The target is a PIN domain nuclease from Treponema.

Target sequence: MVYADTNILIRFIVKDNMEMALAAKSAILSGEMFVSTEVFAEVTYVLHKVYGIERGRISQILSLLLDLVATNDSDVMRHAFSYYAQTKLDFVDCILAAQHTVNGVEIISFDKRLTNFIHRMDS

Starting minibinder sequence: SIKEDLEKQKKLYEKFKKALKEGDSKKMQEALKEMARLYKRSKSAHKLDTEEDKQMLRAIWDLLSTAIMLYIAYILQ

The two are predicted to dock like this:
Amino acid sequence: MVYADTNILIRFIVKDNMEMALAAKSAILSGEMFVSTEVFAEVTYVLHKVYGIERGRISQILSLLLDLVATNDSDVMRHAFSYYAQTKLDFVDCILAAQHTVNGVEIISFDKRLTNFIHRMDS
Amino acid sequence: SIKEDLEKQKKLYEKFKKALKEGDSKKMQEALKEMARLYKRSKSAHKLDTEEDKQMLRAIWDLLSTAIMLYIAYILQ
């Protein structure tokens, strides 16, 4: 099991440096890559804020990667990416909403956009 | 058998390539999901006792990885 950092995924997706993109492909082809929730969150932020990629496209790409790599909570992450595509919530807030959906946990937040979204889902 | 799984993956890859030529993102995603499931099932279901079996599993993974790279290129264009 090999743990991936953010740059491995960025190089694989964006291919802005061909040598690094080929190295990232080789690492992923090992078939035993782990990507943490924290790394997925950073990748989401970088793709959106640094590379200007639309939220819907980020969701499509990263939801696909959930099928290729190991992660802590793939069901939670899949829901989080779906929410990310459909809302303007920060990705961390999408994870909180996904935790509520998948695991039934109560979410406490001062962010009205997040609490309103959760209330709409519960209706 | 793993040889049957490789043949199924090749067919799914052709389905993916057809969807790519047509620009049908939904069919591309469906094909990719099927390919990913096949890889995971194939990896867990076979003993991989020979080097040939291991090479066939690698080929199943290679087809999936190639399709994903093509899909990402499509989404980002």
């Amino acid at each position: 099991m090999v743990y991936a950092d953010t740059n491995i995924l960025i190089r694989f997706i964006v291919k802005d440096n061909m040598e690094m993109a080929l190295a990232a492909k080789s690492a992923i082809l090992s078939g035993e890559m782990f990507v943490s929730t924290e790394v997925f969150a950073e990748v989401t932020y970088v793709l959106h804020k640094v590379y200007g990629i639309e939220r819907g496209r980020i969701s499509q790409i990263l939801s696909l990667l959930l099928d290729l790599v190991a992660t802590n909570d793939s069901d939670v992450m899949r829901h989080a990416f779906s929410y990310y595509a459909q809302t303007k919530l920060d990705f961390v807030d999408c994870i909180l909403a996904a935790q509520h959906t998948v695991n039934g946990v109560e979410i406490i937040s001062f962010d009205k956009r997040l609490t309103n979204f959760i209330h709409r889902m519960d209706s | 058998s793993i040889k049957e799984d490789l043949e199924k993956q090749k067919k799914l890859y052709e389905k993916f390539k057809k969807a790519l030529k047509e620009g049908d993102s939904k069919k591309m995603q469906e094909a990719l999901k099927e390919m990913a499931r096949l890889y995971k099932r194939s990896k867990s279901a076979h003993k991989l006792d020979t080097e040939e079996d291991k090479q066939m599993l690698r080929a199943i993974w290679d087809l999936l990885s190639t399709a994903i790279m093509l899909y990402i290129a499509y989404i980002l264009q």

All structures and binding effects described here are computational predictions, evaluated at the interface, and none is measured.

The first trial makes R58→L in the binder's third helix, where the arginine has no consistent contact with the target. Predicted binding is essentially unchanged. The leucine rests against target L29, and binder M69 picks up target K15, but these additions bring no clear benefit, so the starting design remains the parent sequence.

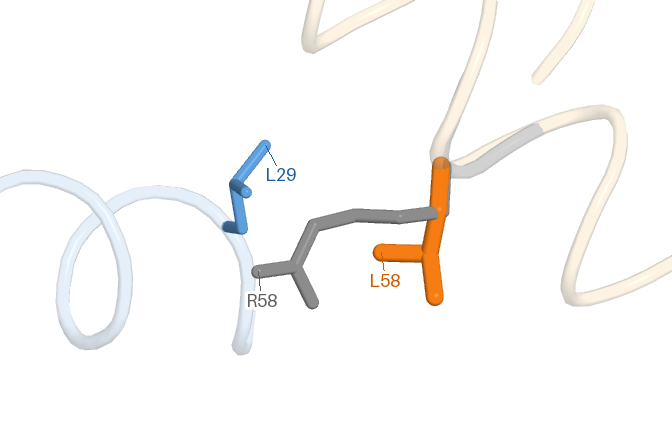
R58→L beside target L29, with the old binder superimposed on the new pose, the old side chain in gray, the new one in orange and the target residue in blue. Dashes in these pictures mark polar contacts in a single prediction; the description keeps to bonds found in a majority of the models.

Trial 2 introduces S65→A in the same helix, at a serine lying against target L29. Predicted binding is much stronger, and the mutation enters the parent sequence. The alanine contacts target L68. Binder W61 moves its hydrogen bond from the backbone of target L29 to that of L68, while binder L32 loses contact with target L64. A small nonpolar side chain probably suits this leucine-lined patch better than a hydroxyl, which is costly to bury without a partner.

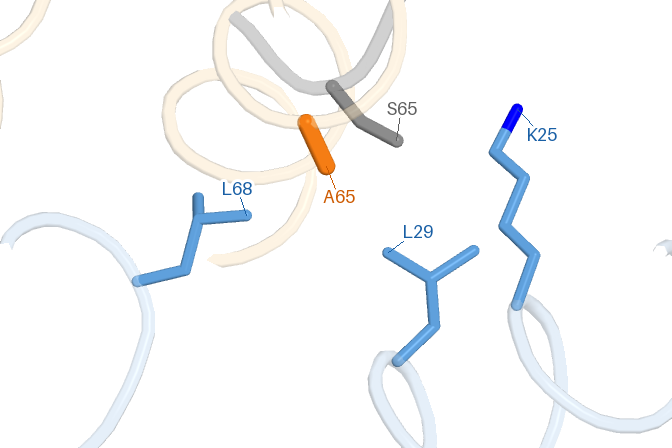
S65→A with target K25, L29 and L68.

In trial 3, I75→Q replaces an isoleucine near the binder's C terminus that packs against target R57, Q60 and I61. Computed binding goes down sharply, and I75 is retained. The glutamine makes only a backbone hydrogen bond to R57. Binder W61 and M69 gain some packing, but the W61 hydrogen bond disappears, as do the contact of binder A36 with target D67 and the salt bridge of binder K43 with target E32. The branched hydrocarbon likely anchors this end of the helix in a way that a polar amide cannot.

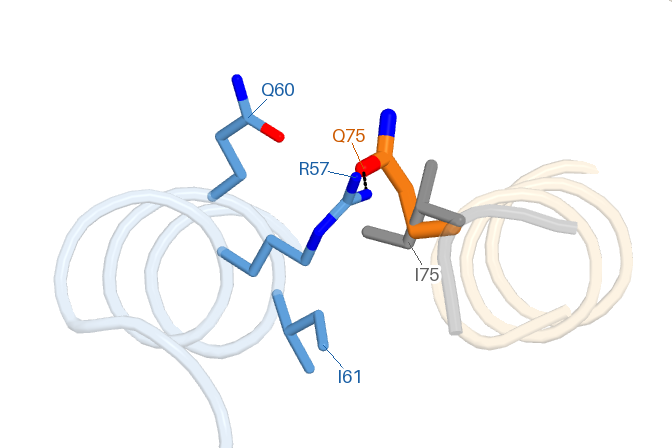
I75→Q with target R57, Q60 and I61.

Trial 4, Y71→F, removes the hydroxyl from a third-helix ring that touches target L64. The mutation is computed to be about neutral and is not kept. Phenylalanine still meets target L64 and also reaches Q60, suggesting that the hydroxyl is dispensable.

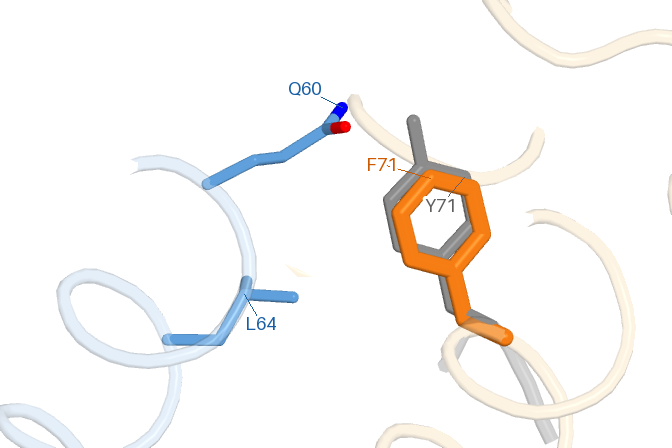
Y71→F with target Q60 and L64.

Trial 5 makes Y39→R in the second helix, where the tyrosine only grazes target D67. The variant is predicted to bind more tightly and becomes the parent sequence. Arginine likewise makes only marginal contact with D67, and binder W61 loses its hydrogen bond to the backbone of target L68, so the contacts do not explain the gain. Longer-range attraction between the arginine and the acidic D67 is one possibility.

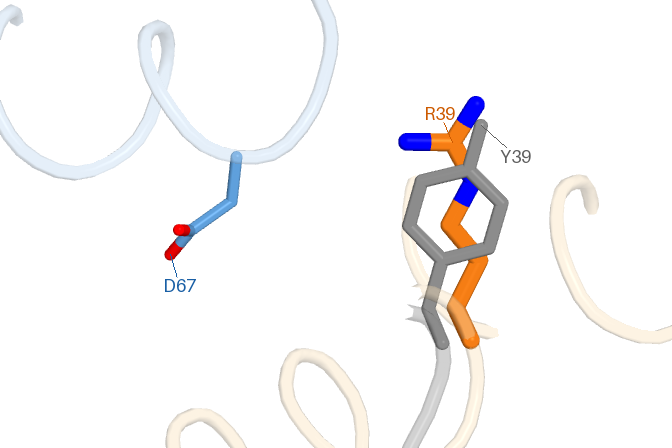
Y39→R with target D67.

In trial 6, D62→W replaces a third-helix aspartate that forms a salt bridge with target K25 and touches target L29. Predicted binding is reduced, and D62 stays. Tryptophan lies against both residues but cannot pair with the lysine's charge, and binder W61 loses contact with target I28. The added bulk apparently fails to make up for the salt bridge.

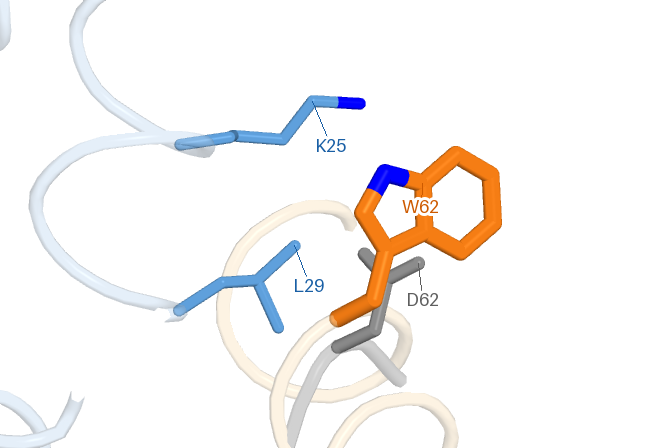
D62→W with target K25 and L29.

Trial 7 makes W61→L at the neighboring position, whose indole spreads across target I28, L29, G31 and L68. The mutation is computed to be favorable and is carried forward. Leucine keeps only the contact with L29, so the extent of packing does not account for the result. The smaller side chain may let the helix settle more comfortably against the target.

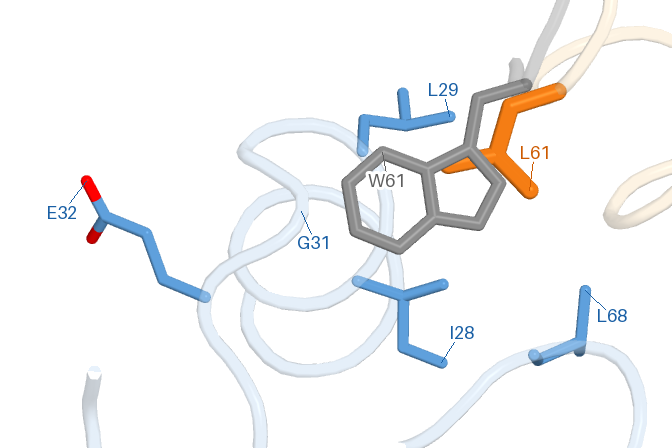
W61→L with target I28, L29, G31, E32 and L68.

Trial 8, I72→T, alters a third-helix residue in contact with target I13 and I61. Predicted binding is about the same, and the parent sequence stands. Threonine keeps I61, gives up I13 and hydrogen-bonds to target K15, so the polar interaction may offset the lost packing.

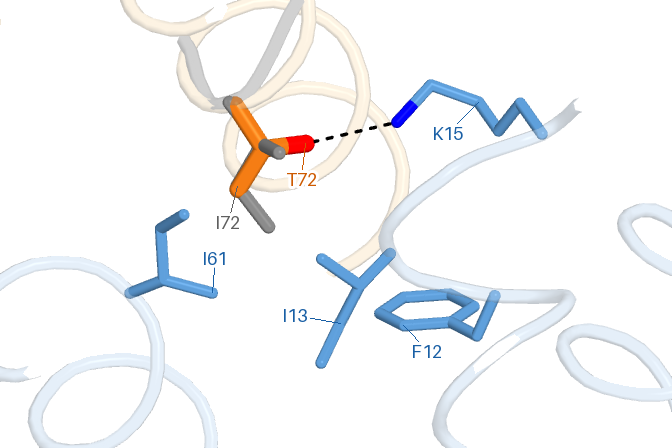
I72→T with target F12, I13, K15 and I61.

In trial 9, R37→E reverses the charge of a second-helix residue with no persistent target contact. Computed binding hardly moves, and the mutation is dropped. The glutamate finds no partner either, probably because this position lies outside the interface.

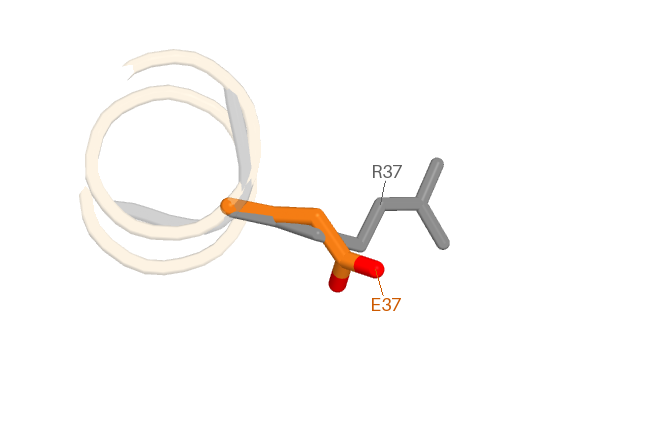
R37→E, with no target residue near enough to be shown.

Trial 10 introduces A73→D in the third helix, where the alanine just brushes target K15. Predicted binding is improved, and D73 joins the parent sequence. The aspartate packs against K15 and forms a salt bridge with it. Pairing with this nearby positive charge is the likely source of the gain.

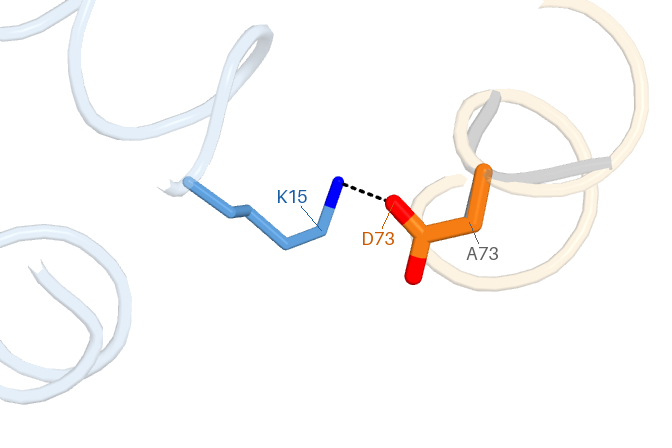
A73→D with target K15.

Trial 11 makes A65→Y at the alanine that now sits against target K25 and L68. The variant is predicted to bind far more weakly and is discarded. Tyrosine contacts target F12, K25 and L29, while binder I68 gains target F12 and binder K43 hydrogen-bonds to the backbone of target S30. However, binder L61 and D62 both lose target L29, and binder A36 loses target D67. The ring is probably too large for the site and displaces the surrounding interface.

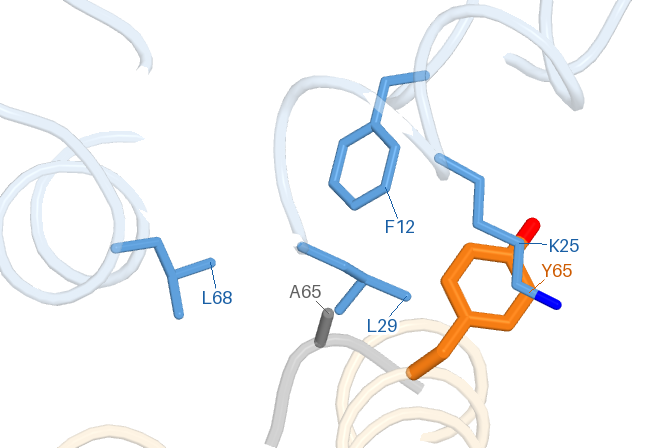
A65→Y with target F12, K25, L29 and L68.

In trial 12, K43→H replaces the second-helix lysine that forms a salt bridge with target E32. Predicted binding is effectively unchanged, and K43 remains. Histidine makes no lasting target contact, which suggests that this salt bridge contributes little, as is common for ion pairs exposed to water.

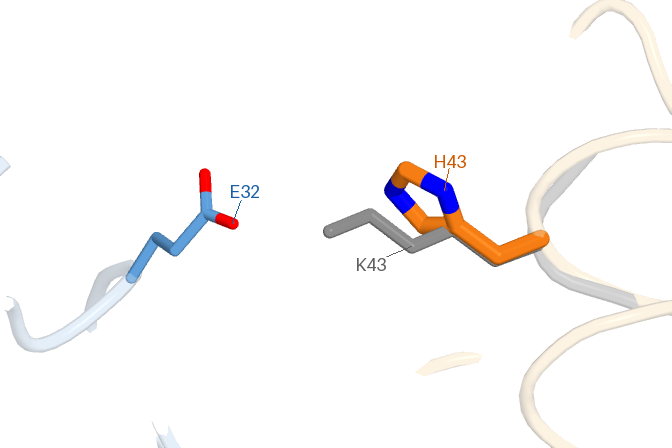
K43→H with target E32.

Trial 13 makes Y71→L, at a tyrosine that in the current parent sequence hydrogen-bonds to target Q60 and touches target L64. The effect is computed to be roughly neutral, so the tyrosine is kept. Leucine preserves the packing without the hydrogen bond. Together with Y71→F, this implies that hydrophobic contact suffices here, with or without an aromatic ring.

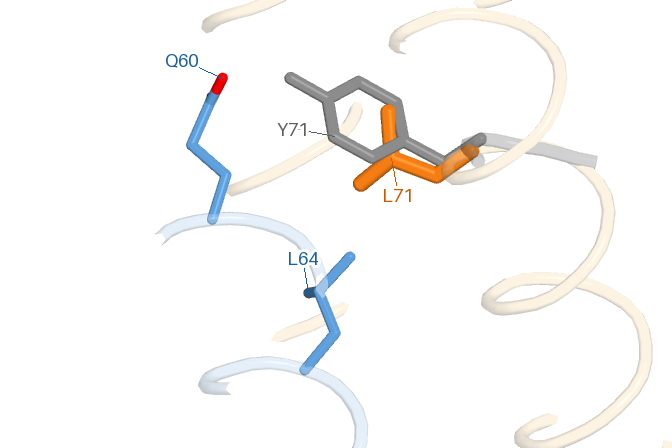
Y71→L with target Q60 and L64.

Trial 14, T66→E, changes a third-helix threonine that hydrogen-bonds to target K25. Computed binding stays about level, and the mutation is not adopted. Glutamate lies along K25 and forms a salt bridge with it, while binder I75 loses contact with target R57. Because binder D62 already pairs with this lysine, another acid may have little to add.

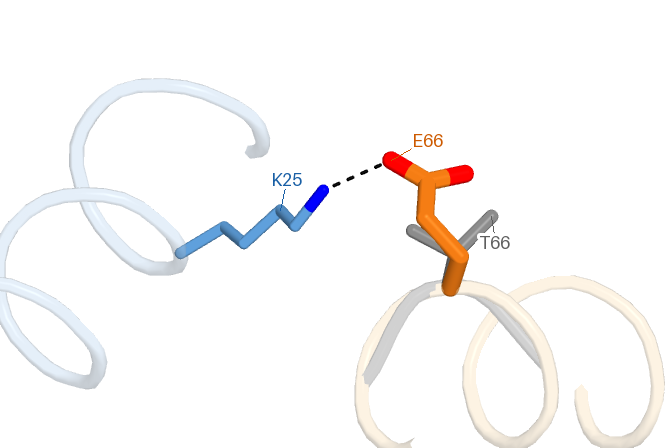
T66→E with target K25.

In trial 15, I72→Y replaces the isoleucine resting on target I13 and I61. Predicted binding shows little change, and I72 is retained. Tyrosine keeps those contacts, adds target F12 and L64, and hydrogen-bonds to the backbone of target I61, while binder Y71 loses its hydrogen bond to target Q60. The broader contact brings no evident gain, and with threonine also tolerated, this position seems permissive in both size and polarity.

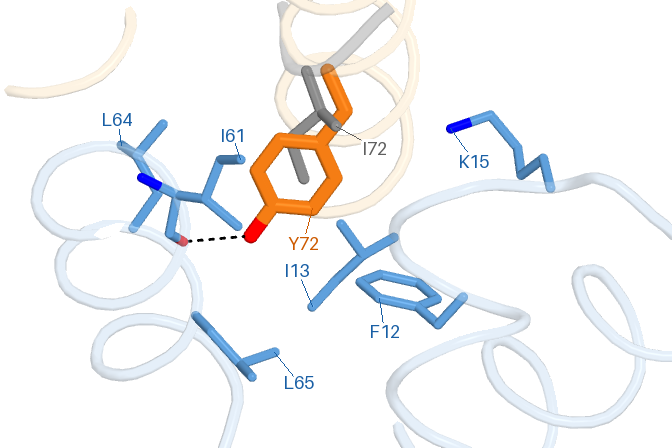
I72→Y with target F12, I13, K15, I61, L64 and L65.

Trial 16 introduces A65→V at the alanine touching target K25 and L68. The variant is predicted to bind about as tightly as the parent sequence, which keeps its alanine. Valine additionally reaches target F12 and L29, but binder K43 loses its salt bridge with target E32, and binder I75 loses target R57. The site appears to have room for a modestly larger nonpolar group, though not for tyrosine.

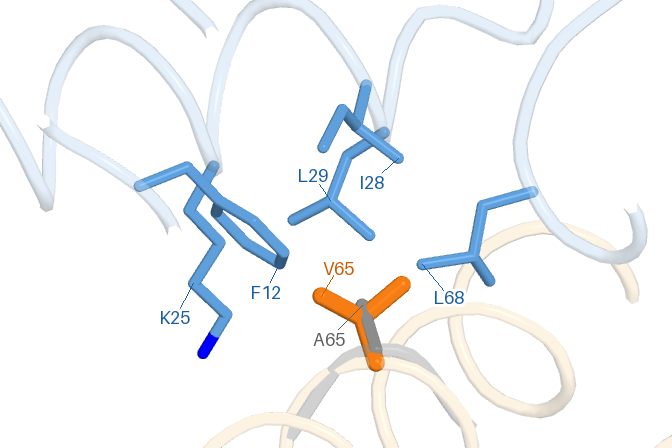
A65→V with target F12, K25, I28, L29 and L68.

The best design overall carries Y39→R/W61→L/S65→A/A73→D. Its predicted binding is much stronger than that of the starting design, and its interface is modelled with confidence.

Final sequence: SIKEDLEKQKKLYEKFKKALKEGDSKKMQEALKEMARLRKRSKSAHKLDTEEDKQMLRAILDLLATAIMLYIDYILQ

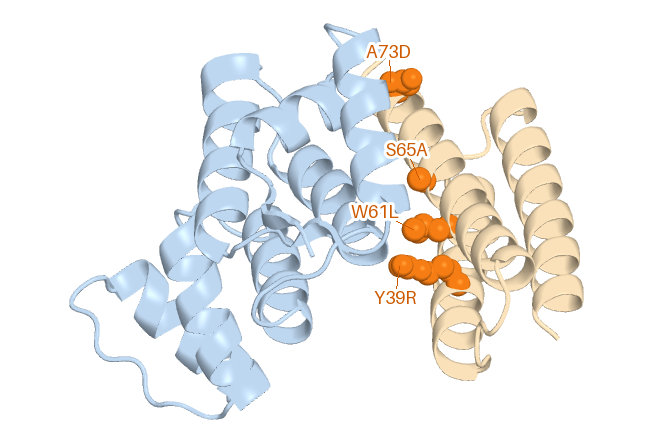
The final complex, with the target in pale blue, the binder in pale orange and the side chains that differ from the start as orange spheres.

Against this target, the predictions favor a helix that lays a nonpolar face across target F12, I13, L29, I61, L64 and L68. Binder L61, L64, A65, I68, M69, Y71, I72, I75 and L76 form that face, although positions 64, 68, 69 and 76 are untested. The largest computed effects favor a small nonpolar residue, alanine or valine, at binder position 65 and the hydrophobic isoleucine at 75. Leucine is preferred to tryptophan at 61, while 71 accepts other hydrophobic residues and 72 tolerates varied side chains.

Around this face, the predictions favor complementary charge: aspartates at binder positions 62 and 73 to meet target K25 and K15, and arginine at 39, near target D67. The salt bridge to target E32 appears dispensable, and another acid beside target K25 adds little. The changes to avoid are a hydroxyl or a large ring at binder position 65, a polar amide at 75, and trading the charge at 62 for bulk.